Target, the SoxS protein from Hyphomicrobiales: MFHSRSCPWCAAWDRDIGPVYGKTPEGRLLTLRRVDADRSTDGGVRLSRPVDVTPTFVIVACGREVGRITGYPGEDHFWGLLGIEIERLRTTLATKC

Starting nanobody binder, numbered sequentially along its chain: EVQLQASGGGLVQAGGSLRLSCAASRSLDDFTIYGWYRQAPGKQRELVASILREGDTQYPDSVKGRFAISRDNAENTVYLQMNSLKPEDTAVYYCNTWNQYDGSFWGQGTQVTVSS

This is the structural model for those sequences.
């Protein structure tokens, strides 16, 4: 999760999703790592394109971006897109580096 | 502030098609994300299509290949083309926009009813 200090939608995600994320099947499959976008442009990840919106959730395999969720309009958006990305990436996420 | 006007709903037989429209009161380029959502009675609202300002689209498997989201910057309108409709697609459909500065904006719902 790329975030900034003055990001209302990052705070909304932390209220809505943050407390439960690690308890879900999705959260167990894709461990959340936070990146301060004010201090790092890539968080040590080979990005397909720059991160210029916060929050942005980059899905990483083998140190590179394999998927992305841009923004946080609400819970139904986040869970909907995360589910889509997990299904699309099922083989990629199973592949060893 | 933006206002979203959703239209195009109605009654259609299974296998039919409808096109929903979401007219925005501001330029579509002011927002990062456009989305269509639906809520059937007794169910949670779910995302059925999203499009980024850059043109990237996403669909859940339940509608993939049947629904298509698009945008027309000249008309400030986002569309949802719904083909091969099923009774399970019966719901109130909502359009939504978001950017990181202004937040989310929702249109009023439009009813889509698919008869068998």
């Amino acid at each position: 999760m790329f975030h900034s200090r003055s990001c209302p939608w990052c705070a909304a995600w932390d209220r809505d999703i943050g407390p439960v994320y690690g308890k879900t099947p999705e959260g167990r499959l894709l461990t959340l790592r936070r990146v301060d976008a004010d201090r790092s442009t890539d968080g040590g990840v080979r990005l397909s394109r720059p991160v210029d919106v916060t929050p942005t959730f980059v899905i990483v395999a083998c140190g590179r971006e394999v998927g992305r969720i841009t923004g946080y309009p609400g819970e139904d958006h986040f869970w909907g897109l995360l589910g889509i990305e997990i299904e699309r990436l099922r083989t990629t996420l199973a592949t060893k580096c | 502030e933006v206002q979203l006007q959703a239209s195009g709903g109605g009654l259609v037989q299974a296998g039919g098609s409808l096109r929903l429209s979401c007219a925005a009161s501001r330029s579509l380029d002011d927002f990062t994300i456009y989305g269509w959502y639906r809520q059937a009675p007794g169910k949670q609202r779910e995302l059925v299509a999203s499009i980024l300002r850059e043109g990237d689209t996403q669909y859940p498997d339940s509608v993939k290949g049947r629904f298509a989201i698009s945008r027309d910057n000249a008309e400030n309108t986002v569309y949802l083309q719904m083909n091969s409709l099923k009774p399970e697609d019966t719901a109130v459909y909502y359009c939504n926009t978001w950017n990181q500065y202004d937040g989310s904006f929702w249109g009023q719902g439009t009813q889509v009813t698919v008869s068998s």

All structures here are computed rather than measured, as is every verdict on whether binding rises, falls or holds steady.

In the starting design, our first baseline, Q100 touches target V53 and hydrogen-bonds to the target backbone at T54, while S104 hydrogen-bonds to it at P73. Which binds more strongly, Q100Y+S104D or the baseline?

Prediction: The baseline, by far. The variant has no reliable modelled pose, so neither the added ring nor the added charge can be singled out.

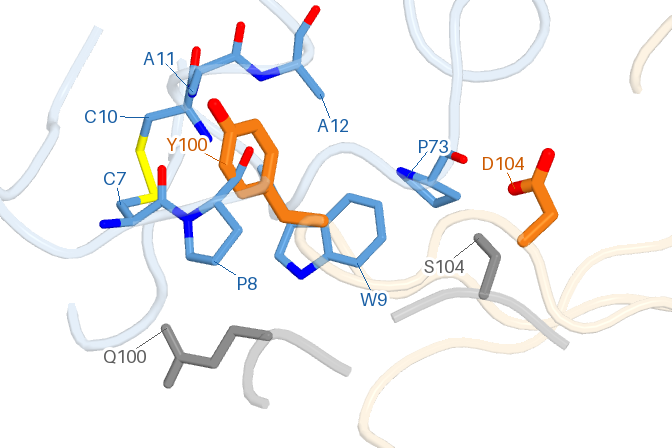
Q100Y+S104D overlaid on the baseline pose near target W9 and P73, with old side chains gray, new ones orange and target residues blue. These views use one predicted model apiece and draw its polar contacts as dashes; the discussion ignores those that don't recur across predictions.

Binder Y59 grazes target I84, and S104 bonds to the backbone of target P73. What would you anticipate from Y59F+S104V?

Prediction: An improvement, and both mutations are kept. F59 still grazes I84, V104 nestles against target W9 and P73, and binder E54 gains a salt bridge to target R49. Nonpolar valine may suit those rings better than serine does.

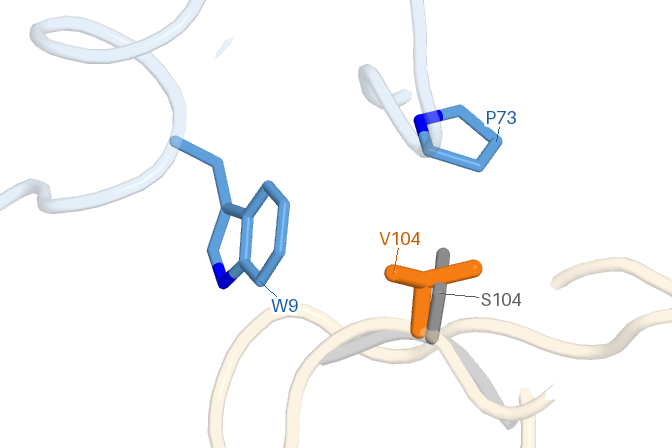
S104V beside target W9 and P73.

Binder Q58 contacts target L81 and I84 and hydrogen-bonds to E85. Binder W98 lies against target W9, V53, P55 and G71 through P73, bonding to Y72's backbone. Is binding worse or better with Q58Y+W98L?

Prediction: Far worse, with no dependable pose. Leucine may be too small to replace tryptophan, though Q58Y could contribute.

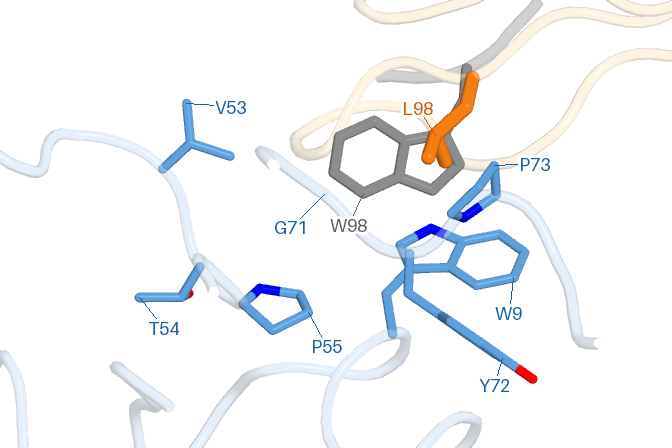
W98L among target W9, P55, Y72 and P73.

Binder S50 skims target L81, while Q100 engages target V53 and T54. True or false: S50N+Q100M changes binding very little?

Prediction: False; binding improves, and this becomes the baseline. N50 rests against L81 and M100 against V53, although the hydrogen bonds to target T54 and Y72 disappear. Closer packing at L81 may outweigh those losses.

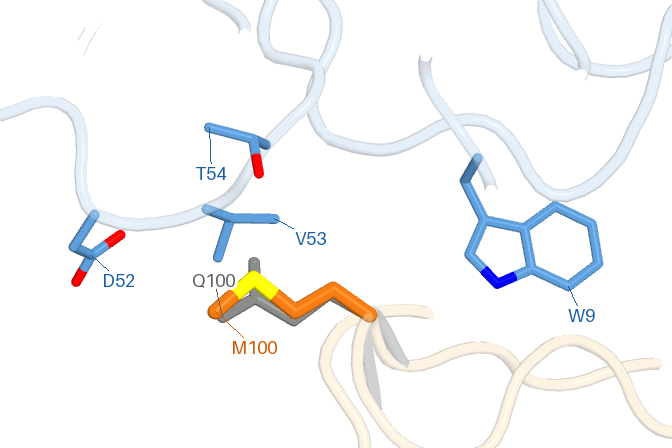
Q100M near target V53 and T54.

Binder E54 forms a salt bridge with target R49, and Q58 meets L81 and I84 on a target helix. How does E54D+Q58I rank against the baseline?

Prediction: The baseline is much stronger. I58 keeps the helix contacts, but the shorter D54 scarcely reaches R49. Binder Y37 and N50 lose their packing against target H77 and L81, suggesting a wider disturbance.

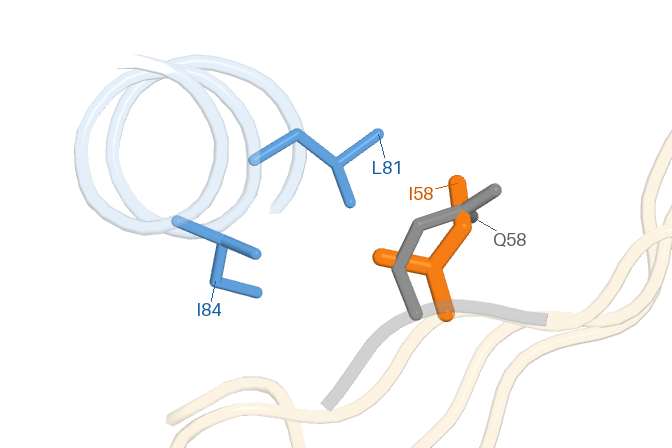
Q58I beside target L81 and I84.

Binder I33, in CDR1, leans on target P73, and G103, in CDR3, brushes target W9. What do you expect from I33F+G103R?

Prediction: A steep decline, with no trustworthy pose. Both mutations add bulk, so crowding is a possible cause.

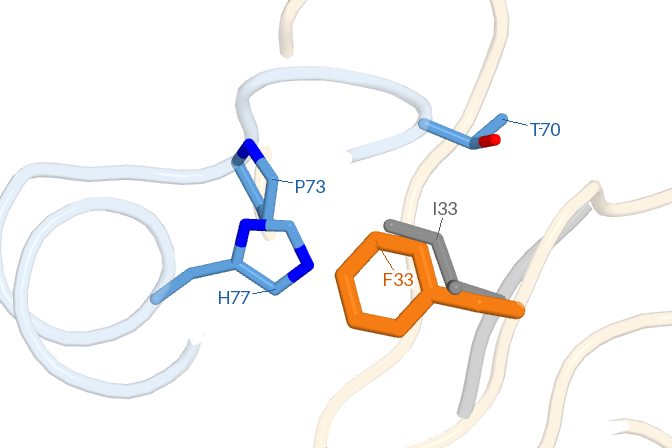
I33F overlaid on the baseline pose near target T70, P73 and H77.

Binder F59 lightly touches target I84, while W98 spans target W9, V53 and G71 through P73. Does F59V+W98V make binding worse or better?

Prediction: Much worse, and the binder cannot be placed with confidence. Valine probably cannot cover the surface that tryptophan does, though F59V may also matter.

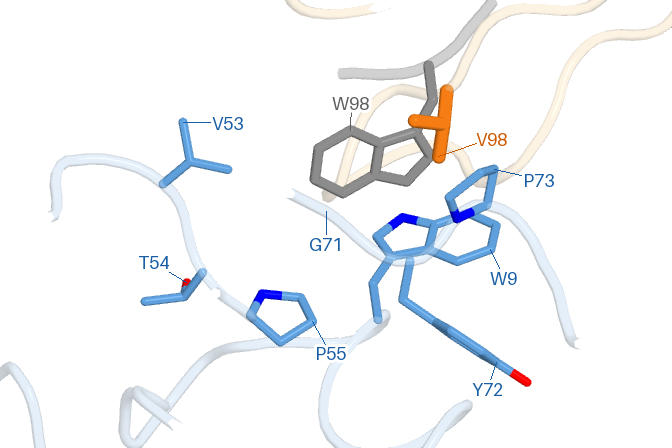
W98V overlaid on the baseline pose near target W9, Y72 and P73.

Binder D29 has no consistent target contact, and M100 touches target V53. True or false: D29S+M100Q makes little difference?

Prediction: True, and the baseline stays. Q100 keeps the V53 contact and regains the bond to target T54's backbone. Glutamine and methionine seem interchangeable here, suggesting that S50N drives the earlier gain.

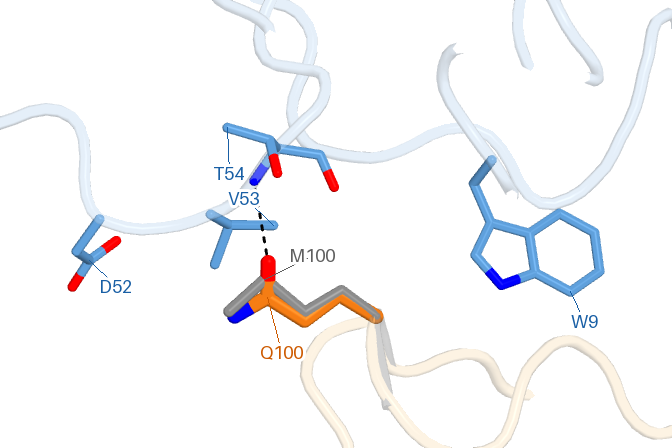
M100Q near target V53 and T54.

Binder N50 sits against target L81, and M100 against target V53. Which binds more strongly, N50Y+M100W or the baseline?

Prediction: The baseline, by a wide margin. Y50 contacts target H77 and L81, while W100 reaches target C7, P8 and W9 and forms hydrogen bonds with W9 and T54. However, binder I33, Y37 and E54 lose their respective interactions with target P73, H77 and R49. The large rings may gain contacts by displacing the rest of the binder.

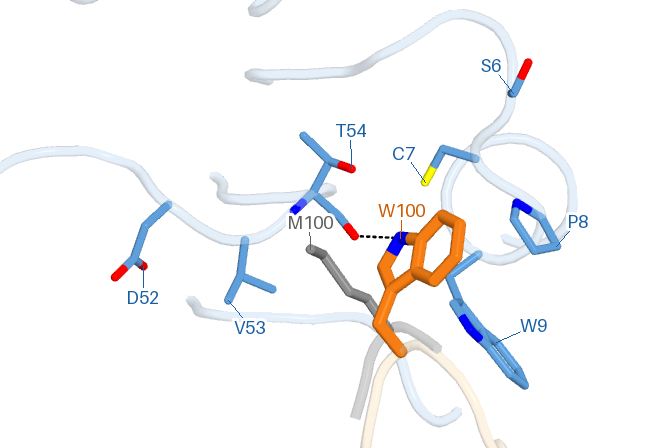
M100W near target C7, P8, W9 and T54.

Binder I33 touches target P73, and Q58 lies along target L81 and I84. If you try I33L+Q58D, what happens?

Prediction: Essentially no change, so neither is kept. L33 adds contact with target H77. D58 retains the helix contacts and pairs with target R88, but approaches the like-charged E85, while binder E54 loses its salt bridge. Gains and losses plausibly cancel.

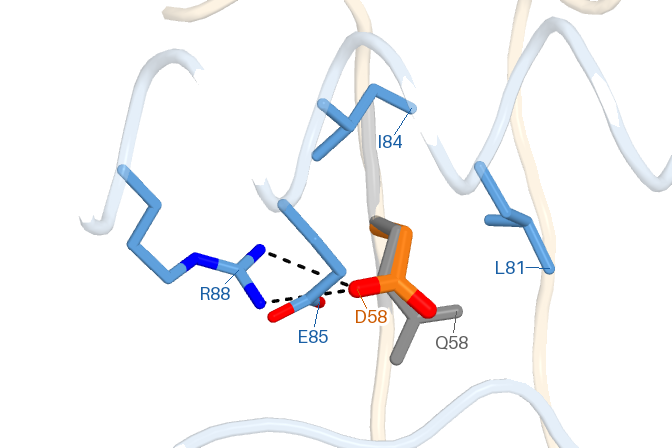
Q58D among target L81, I84, E85 and R88.

Binder L52 grazes target R49 and T70, and N96 just reaches target P73. Is binding worse or better with L52T+N96F?

Prediction: Far worse. F96 presses against target P73 and H77, but T52 has no lasting contact, and binder L47 and V104 lose their packing against target G80 and W9. The new ring may act as a wedge.

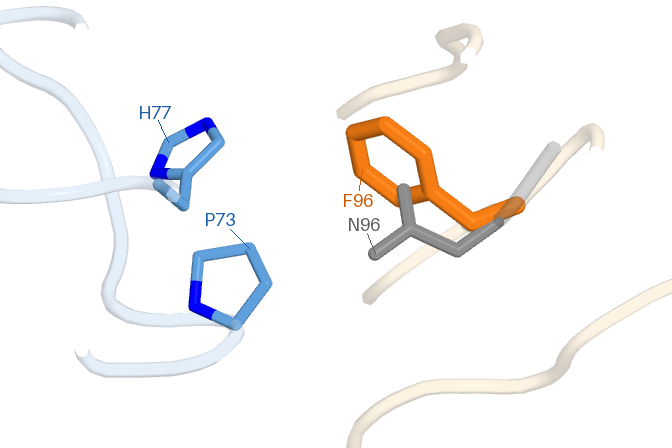
N96F beside target P73 and H77.

Binder T32 skims target V53 and T70, as L52 does target R49 and T70. True or false: T32S+L52V leaves binding about the same?

Prediction: False; binding improves, and both mutations join the baseline. S32 and V52 keep the same faint contacts, while binder I33 gains packing against T70 and E54 nears the like-charged target D52. Smaller side chains may let the loops settle, but the contacts offer no clear explanation.

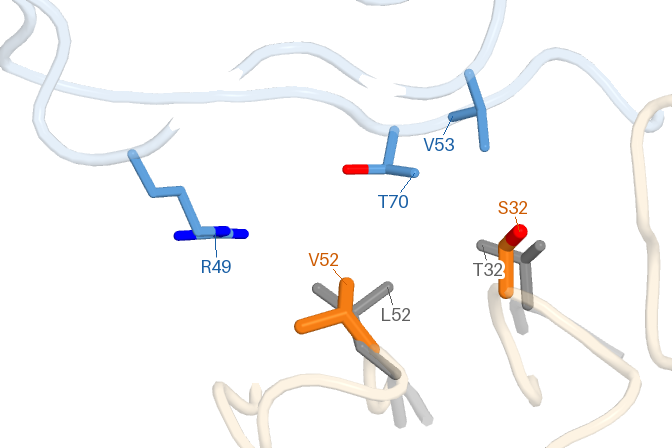
T32S+L52V near target R49, V53 and T70.

Binder D56 forms a salt bridge with target R49, and W98 contacts target W9, P55 and G71 through P73. How does D56E+W98H rank against the baseline?

Prediction: The baseline is far stronger, and the variant's pose is uncertain. D56E preserves charge, making histidine's smaller, more polar ring the likelier cause.

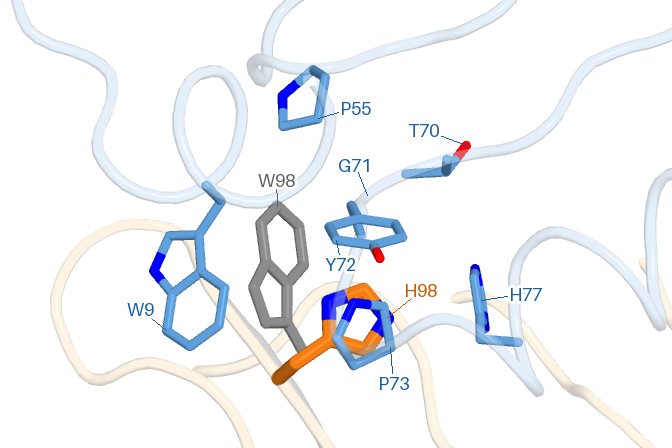
W98H overlaid on the baseline pose near target W9, P55, Y72 and P73.

Binder W98 covers that same patch, and G103 brushes target W9. What would you anticipate from W98Y+G103Y?

Prediction: A large decline, without a reliable pose. Tyrosine may fit poorly in tryptophan's place, or replacing the flexible glycine may distort CDR3.

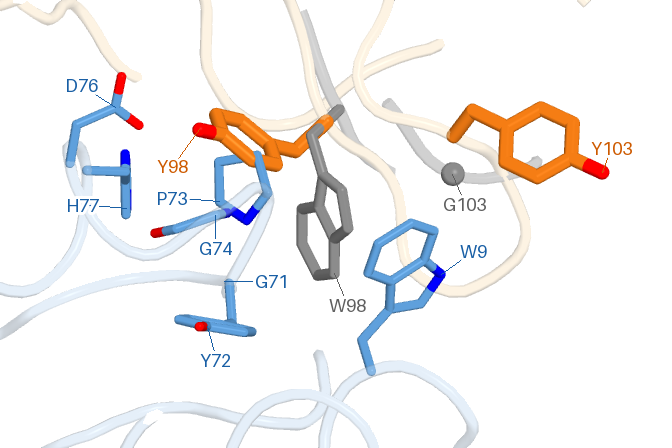
W98Y+G103Y overlaid on the baseline pose near target W9, Y72 and P73.

Binder E54 pairs with target R49 near the acidic target D52, and V104 contacts target W9 and P73. Is binding worse or better with E54D+V104S?

Prediction: Worse. D54 keeps the salt bridge and avoids D52, but S104 retains only P73. Lost nonpolar contact with W9 is the likely cost.

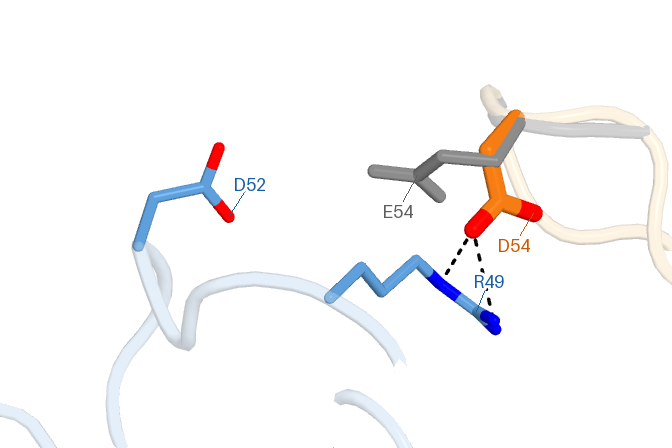
E54D near target R49 and D52.

Binder W98 and V104 both lean on target W9 and P73. True or false: W98F+V104I changes binding very little?

Prediction: False; binding deteriorates sharply, and no convincing pose emerges. Both replacements are hydrophobic, so size and shape probably matter too.

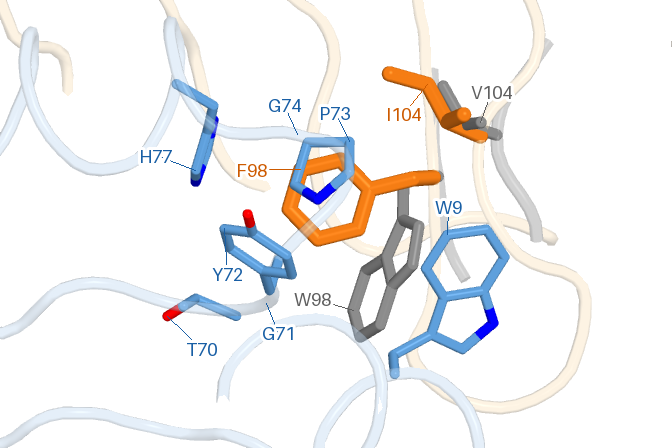
W98F+V104I overlaid on the baseline pose near target W9, Y72 and P73.

Binder N50 touches target L81, and W98 rests among target W9, P55 and G71 through P73. Which binds more strongly, N50H+W98S or the baseline?

Prediction: The baseline, by far; the variant cannot be reliably positioned. Serine presumably leaves tryptophan's space unfilled, while the effect of N50H alone is unknown.

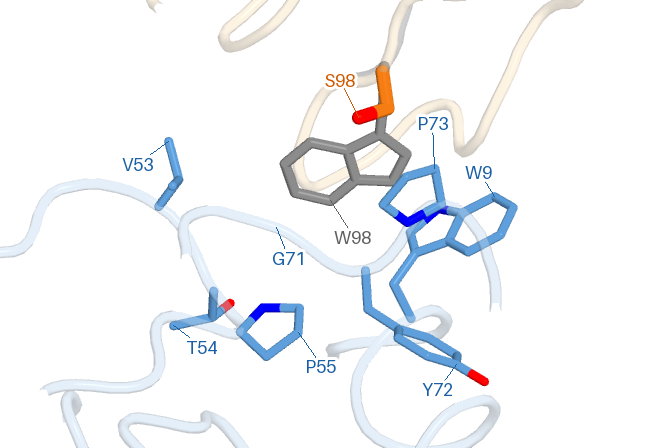
W98S overlaid on the baseline pose near target W9, P55, Y72 and P73.

Binder Q58 meets target L81 and I84, and F59 grazes the latter. What do you expect from Q58G+F59Q?

Prediction: A large decline, with no dependable pose. Glycine removes a side chain facing the target helix, and losing the neighboring ring may unsettle the nanobody itself.

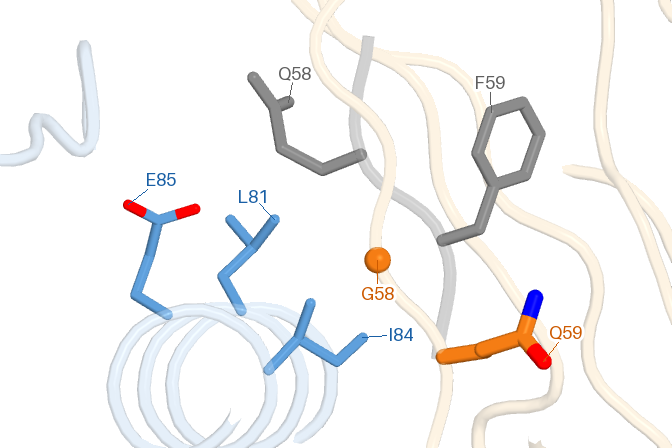
Q58G+F59Q near target L81, I84 and E85.

The best design carries T32S+S50N+L52V+Y59F+Q100M+S104V. Its interface is modelled with confidence, and it is predicted to bind far better than the starting design.

Its sequence: EVQLQASGGGLVQAGGSLRLSCAASRSLDDFSIYGWYRQAPGKQRELVANIVREGDTQFPDSVKGRFAISRDNAENTVYLQMNSLKPEDTAVYYCNTWNMYDGVFWGQGTQVTVSS

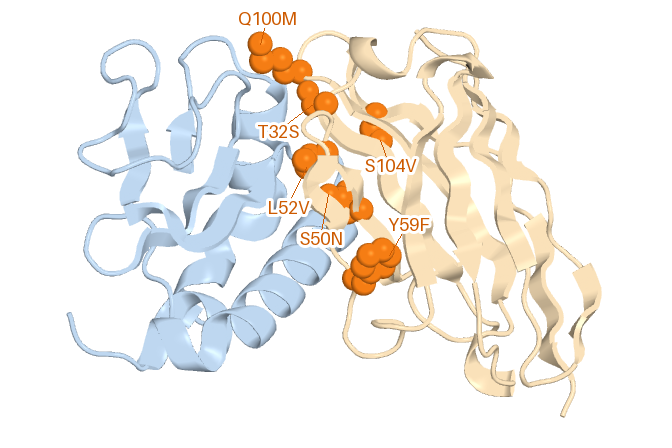
The final complex, with the target pale blue, the binder pale orange and mutated side chains as orange spheres.

Against SoxS, the predictions favor covering target W9 and the G71 through P73 loop with tryptophan at binder position 98, supported by valine at 104 and an aliphatic side chain at 33. Along the target's helical surface from D76 to I84, they favor keeping framework residues Y37, L47 and P60, the salt bridge from binder R45, asparagine at 50, and glutamine or perhaps aspartate at 58. Acidic binder residues at 54 and 56 complement target R49, methionine or glutamine at 100 suits target V53, and serine at 32 works well together with valine at 52.

The predictions argue most consistently against replacing W98: every variant without it fares far worse, although each also carries another mutation. With the same caveat, they disfavor new aromatic rings at binder positions 33, 50, 58, 96, 100 and 103, and glycine or isoleucine at 58. New contacts seem to help little when they cost established ones across the interface.